# Shaping a minibinder for a thioredoxin domain

The target is a bacterial thioredoxin domain-containing protein.

Target sequence: MNRPFAAVEPLRSQIDALPGPALIEFGAPWCGYCLAAQPLLEAALAAYPNLPHVKIEDGPGRRLGRSFQVKLWPTLIFIAQGQELARLVRPTTVDEIVQALRRFPGQV

Starting binder: QKPTRMQAIDIFQSFMLLDLSDAQEDAVMELMEKLMAGDIEVKTADELRRMFSDAIAASPKNQ

Folding the sequences together gives this model.
Amino acid sequence: MNRPFAAVEPLRSQIDALPGPALIEFGAPWCGYCLAAQPLLEAALAAYPNLPHVKIEDGPGRRLGRSFQVKLWPTLIFIAQGQELARLVRPTTVDEIVQALRRFPGQV
Amino acid sequence: QKPTRMQAIDIFQSFMLLDLSDAQEDAVMELMEKLMAGDIEVKTADELRRMFSDAIAASPKNQ
Repeated sequence: MNRPFAAVEPLRSQIDALPGPALIEFGAPWCGYCLAAQPLLEAALAAYPNLPHVKIEDGPGRRLGRSFQVKLWPTLIFIAQGQELARLVRPTTVDEIVQALRRFPGQV
Repeated sequence: QKPTRMQAIDIFQSFMLLDLSDAQEDAVMELMEKLMAGDIEVKTADELRRMFSDAIAASPKNQ
């Protein structure tokens, strides 16, 4: 199921302060590549029901995407305790996302 | 030959990959948002490329 964009864009400091692993997804509502990625994300995240997943609408003047140097959508940032462990740009396979999820410390 | 939605996204992406200032990126994104909202229309892929190029040229590179 396609998750709604966050109603309020978080500050970078709020993302960095998250206590554990998180997935930050940047996109736009009109982006076909973002729509194509949703079933891949759903499949990969089925084994990670407790992983926070924050979906951010990016666009002109948006600071969070700039702070992560996001240029293309979707971009998936795999972050834990303020440290970016991996990123994917326009993933096309479930396996790409599964491999990135394995970068998280411990077993999530 | 009106570009498809996906062709328009691919064209937009090609401009976003250029070495743009923040102002130039904002201009390219604003144009794309207007296109997707239906506020502007284009008749060809070349017209769309020209519109993105013009938006970049009108924006300060490092101001």

Every structure and binding effect described here is a computed prediction rather than a measurement.

## The two binding helices

Problem: Round 1 makes D26→E + E33→L + M36→L on the binder's second helix. How does it fare?

Solution: It underperforms in silico and has no reliable placement. Originally, D26 hydrogen-bonds to the target's G61 backbone, D26 and E33 touch target P60, and M36 rests on target W30. Any of these could matter, so the starting design remains the current lead.

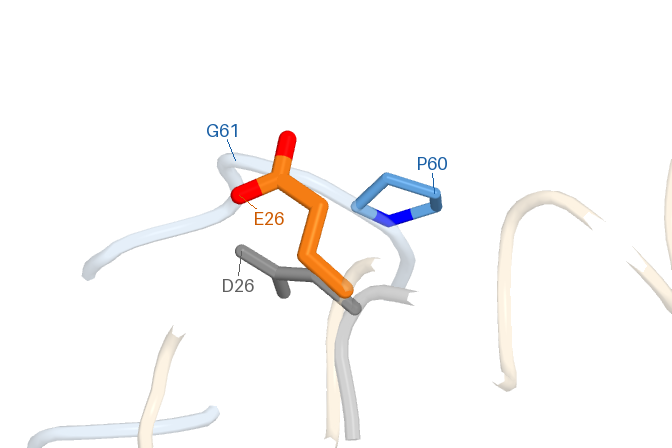
D26→E near target P60 and G61, with the old side chain gray, the new one orange and target residues blue. Throughout, dashed lines are the polar contacts of just the one model drawn; the text follows the consensus of the predictions, so the two can differ.

Problem: What does L17→F + E25→Y + E33→K, spanning both helices, do in round 2?

Solution: It ranks far higher and becomes the current lead. F17 keeps leucine's contact with target L72 and also reaches K71. Y25 trades salt bridges to target R66 and K71 for packing against R66. K33 still touches target P60 but removes a negative charge near target E57, plausibly easing repulsion.

Elsewhere, binder Q13 gains a hydrogen bond to the target's W73 backbone, the L20 backbone bonds to target R66, and D22 packs against target R63. Packing fades between F12 and target W30, and between Q13 and target R90. This round alone cannot divide the credit.

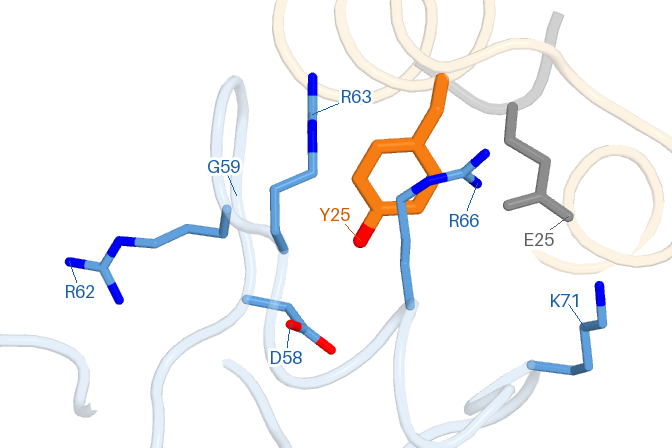
E25→Y among target residues including R63, R66 and K71.

## The first helix

Problem: Round 3 tries M16→L. Does a branched side chain matter here?

Solution: It is predicted to be neutral and is not kept. Methionine only grazes target K71, whereas leucine packs against it and forms a backbone hydrogen bond. Added contacts need not mean a better design.

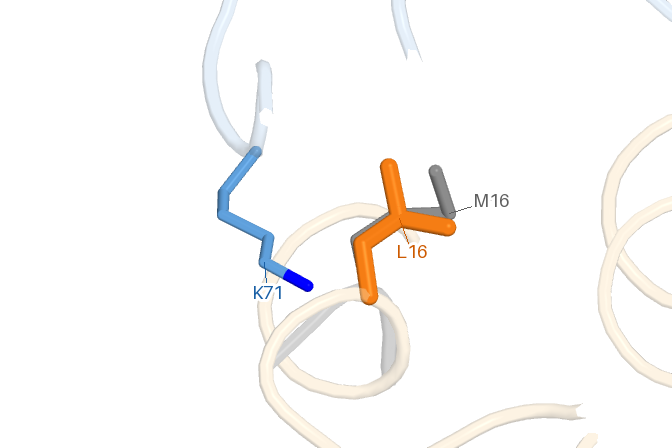
M16→L beside target K71.

Problem: What follows when round 4 introduces a charge with Q13→K?

Solution: The modelled interface deteriorates sharply, leaving no dependable pose. Glutamine lies against target L72 and W73 and hydrogen-bonds to the W73 backbone and R90. Its amide can both donate and accept hydrogen bonds. Lysine only donates, and may also repel R90.

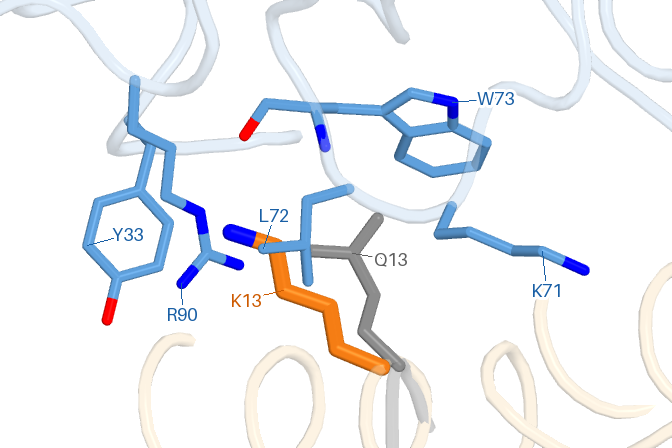
Q13→K overlaid on the earlier pose, near target L72, W73 and R90.

Problem: How does the uncharged Q13→M compare with the current lead in round 5?

Solution: It ranks far lower, with its placement unresolved. Methionine is similar in size to glutamine but lacks the amide. Charge therefore cannot explain both losses, and the hydrogen bonds to the target are the likelier requirement.

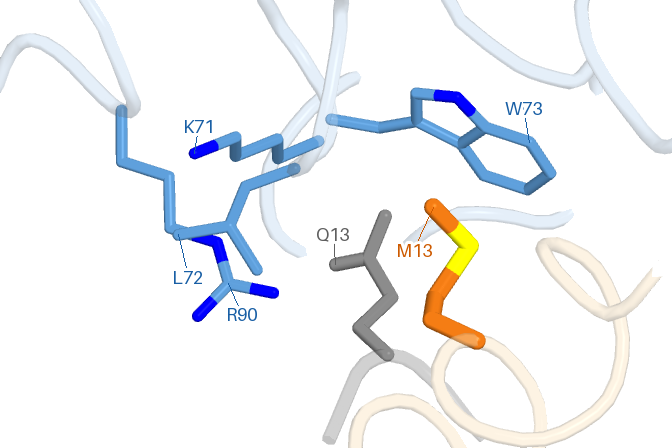
Q13→M near target L72, W73 and R90.

Problem: Round 6 combines D10→Y + F12→P with S21→G in the following loop. What happens?

Solution: The combination is predicted to be strongly deleterious, with no settled pose. D10 hydrogen-bonds to target Y33 and forms a salt bridge with R90, while F12 packs against target W73 and S21 merely brushes R66. Losing the charge or bending the helix with proline could each be responsible.

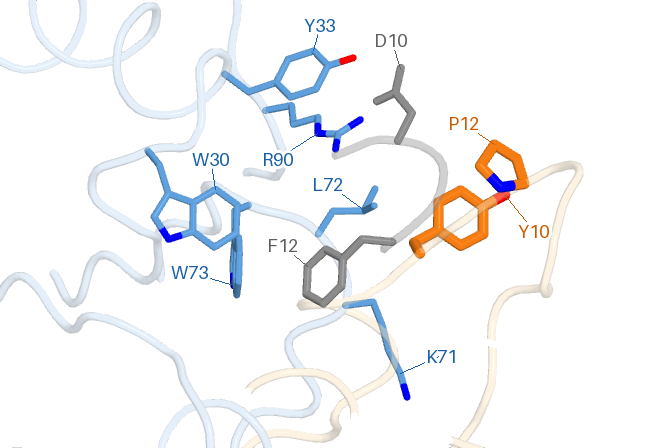
D10→Y + F12→P on the earlier pose, near target Y33, W73 and R90.

## The second helix and its neighbours

Problem: What is the effect of M6→I + D22→Y + M29→N in round 7?

Solution: It underperforms badly in silico, and its docking is uncertain. M6 covers target G32 and Y33, M29 covers target G59, P60 and W73, and D22 pairs with target R63 and R66. Tyrosine cannot form those salt bridges, though the other substitutions may contribute.

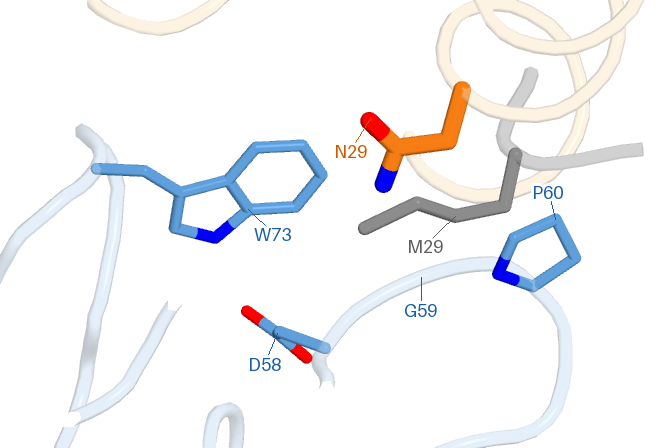
M29→N beside target G59, P60 and W73.

Problem: Round 8 restores the original residue with Y25→E. Which does position 25 prefer?

Solution: Glutamate is predicted to diminish binding greatly, and no trustworthy pose remains. This isolates Y25 as important to the current lead, although glutamate formed salt bridges at the start. A flat ring lying against target R66 may suit this site better than an opposite charge.

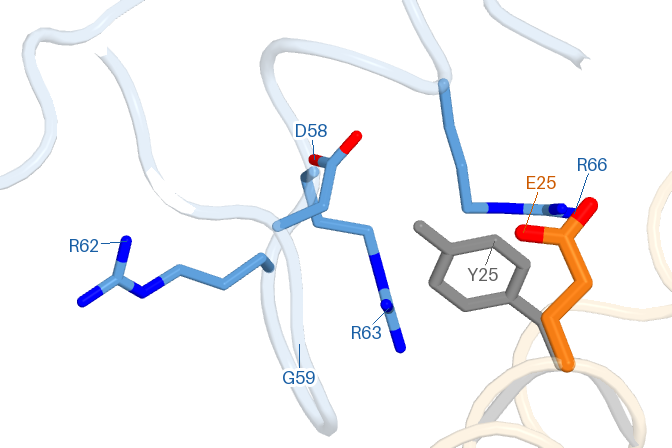
Y25→E on the earlier pose, near target R63 and R66.

Problem: Round 9 pairs the loop substitution L18→M with D22→A + Y25→W. Where does it rank?

Solution: It ranks much lower, without a convincing placement. L18 hardly reaches target K71, but alanine gives up D22's salt bridges to target R63 and R66. Tryptophan's larger ring may also fit poorly against R66, though the effects cannot be separated.

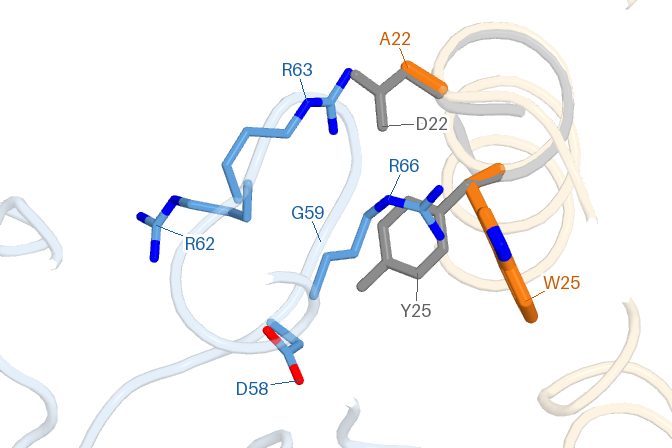
Y25→W + D22→A on the earlier pose, near target R63 and R66.

Problem: How does R5→L + D22→E + Y25→F fare in round 10?

Solution: The modelled interface deteriorates severely and cannot be placed reliably. R5 only skims target W30, and the other substitutions preserve the charge and ring facing target R63 and R66. Aspartate's shorter reach or tyrosine's hydroxyl might matter, but neither is tested alone.

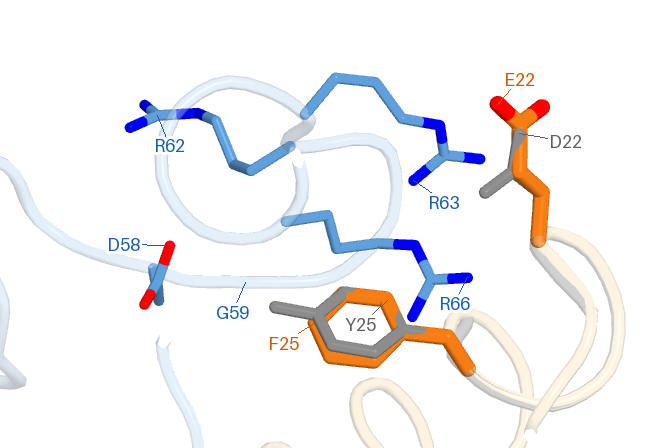
Y25→F + D22→E on the earlier pose, near target R63 and R66.

Problem: What does Y25→R do by itself in round 11?

Solution: It is predicted to be highly deleterious, with no clear pose. Arginine has a flat end group, but it replaces the ring touching target R66 with a like charge, probably an unwelcome exchange.

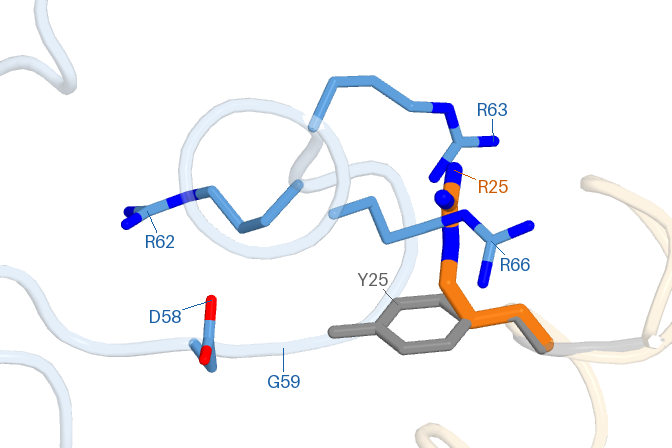
Y25→R on the earlier pose, near target R63 and R66.

Problem: Round 12 makes L18→R + Y25→W + D26→S. What results?

Solution: The design falls far below the current lead in silico, its placement doubtful. Besides altering the ring against target R66, it could put a positive charge near target K71. Serine also cannot keep D26's salt bridge to target R63 and may miss the G61 backbone.

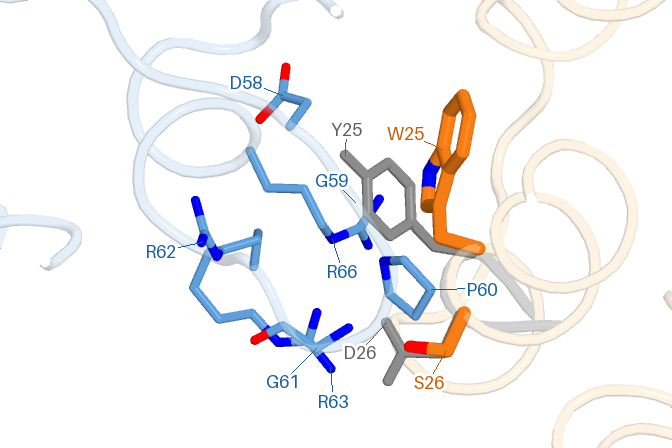
Y25→W + D26→S on the earlier pose, near target G61, R63 and R66.

Problem: Round 13 tries Y25→I. How does an aliphatic side chain compare?

Solution: It ranks far lower and finds no dependable pose. Isoleucine is hydrophobic but short and branched, so the packing against target R66 seems to need more than a greasy surface.

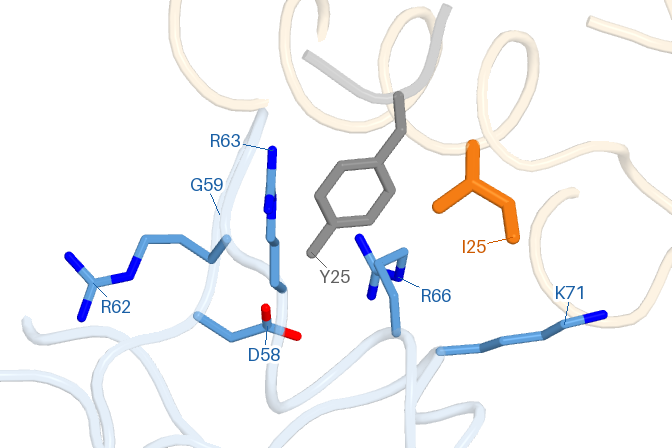
Y25→I near target R63, R66 and K71.

Problem: What comes of D10→M + L18→M + Y25→R in round 14?

Solution: Predicted binding diminishes steeply, and the pose is again uncertain. Methionine forfeits D10's salt bridge to target R90, but Y25→R already causes a large loss alone, so little is learned about its companions.

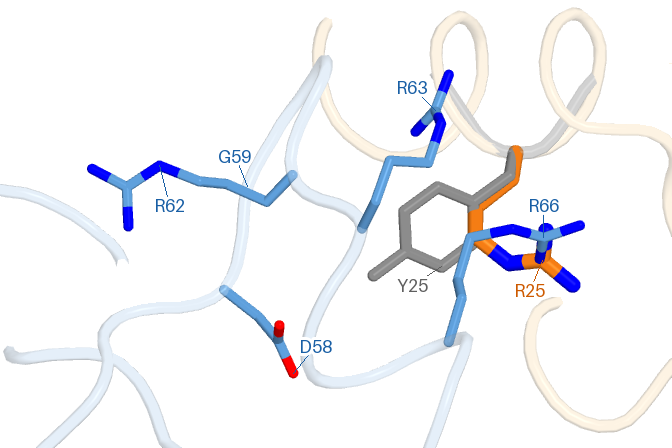
Y25→R on the earlier pose, with target R63 and R66 nearby.

## The contacts around target W73

Problem: Round 15 makes a polar substitution, M29→Q. Does the ranking move?

Solution: It is essentially level in silico, so methionine stays. Glutamine covers the same target residues, G59, P60 and W73, suggesting that reach matters more than hydrophobicity. The shorter asparagine of round 7 fits this idea but does not prove it.

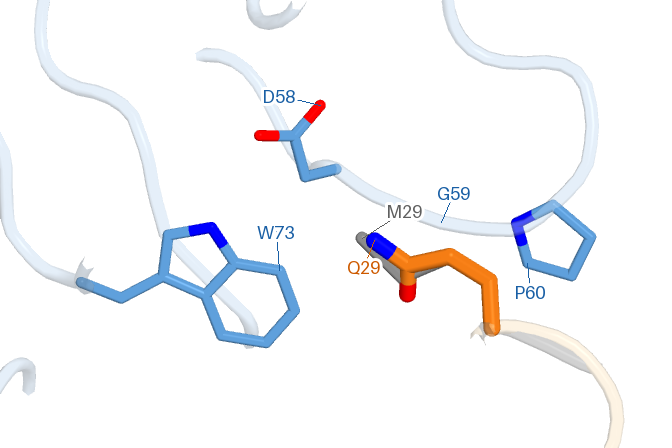
M29→Q beside target G59, P60 and W73.

Problem: What does F12→L, on the first helix, do in round 16?

Solution: It outperforms the current lead in silico and replaces it. Both side chains pack against target W73, so the contacts do not explain the gain. The smaller leucine may fit more comfortably or better support the helix.

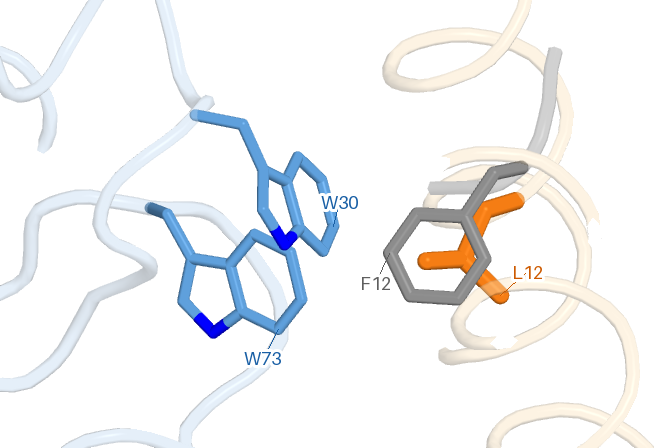
F12→L near target W30 and W73.

## The loops and outlying positions

Problem: Round 17 changes two loops and the third helix with T4→S + A45→E + S59→N. What is the effect?

Solution: The set is predicted to be neutral and is not carried forward. None of these positions touches the target steadily before or after, which probably explains the indifference.

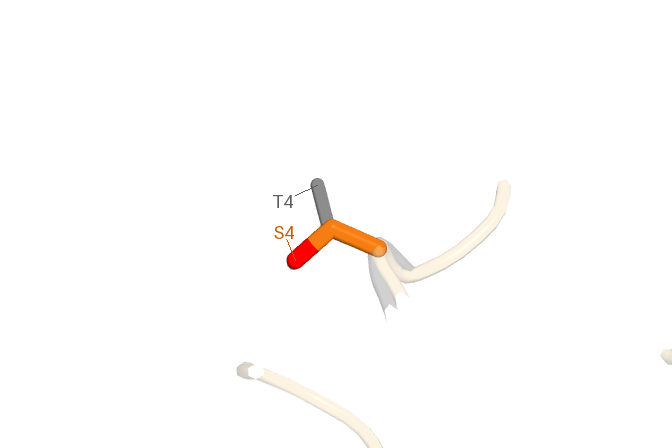
T4→S, with no target residue close enough to draw.

## The face of the first helix

Problem: How does M6→T + Q13→V + F17→Y compare in round 18?

Solution: It ranks much lower, with no credible placement. Valine lacks Q13's amide for bonding to target W73 and R90, echoing rounds 4 and 5. Changing M6 against target G32 and Y33, or F17 against target K71 and L72, may add to the loss.

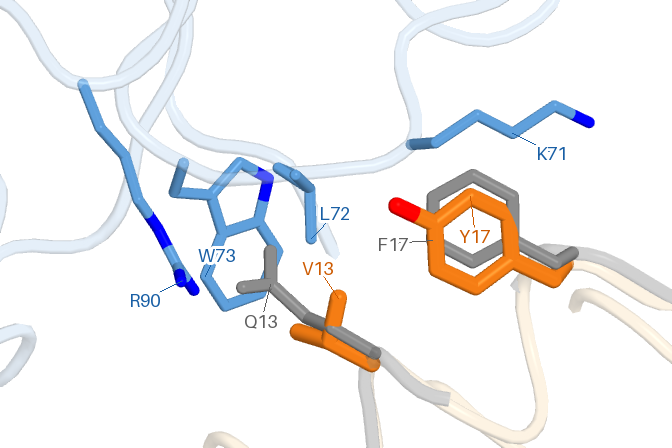
Q13→V + F17→Y on the earlier pose, near target K71, L72, W73 and R90.

## What this target wants

The best design comes from round 16 and carries F12→L + L17→F + E25→Y + E33→K. It ranks far above the start, with a confidently modelled interface.

Final binder: QKPTRMQAIDILQSFMFLDLSDAQYDAVMELMKKLMAGDIEVKTADELRRMFSDAIAASPKNQ

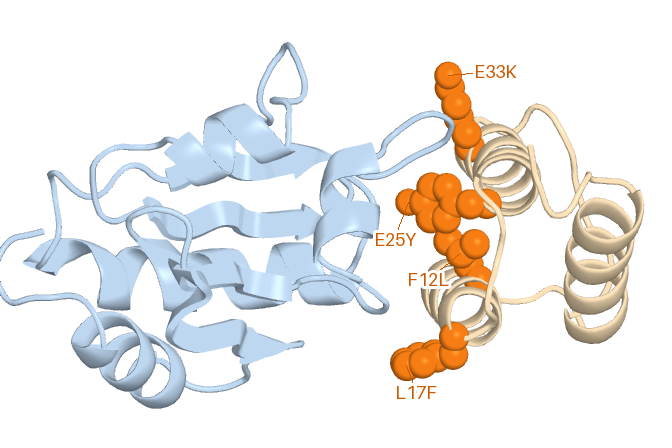
The final complex, with the target pale blue, the binder pale orange and side chains that differ from the start as orange spheres.

The predictions most clearly favor glutamine at binder position 13, hydrogen-bonding to the target's W73 backbone and R90, and tyrosine at 25, lying against target R66. Against target W73, leucine is preferred to phenylalanine at 12, while methionine or glutamine serves at 29.

Other preferences are less firmly established. Binder D10, D22 and D26 supply acids for the target's arginines, F17 covers target K71 and L72, and K33 avoids an acid beside target E57. Binder M6, I9, M32 and M36 provide hydrophobic packing around target W30 and Y33.

The predictions argue against lysine or methionine at 13 and against glutamate, arginine or isoleucine at 25. More tentatively, they discourage proline in the first helix and disturbing the aspartates that meet the target's arginines.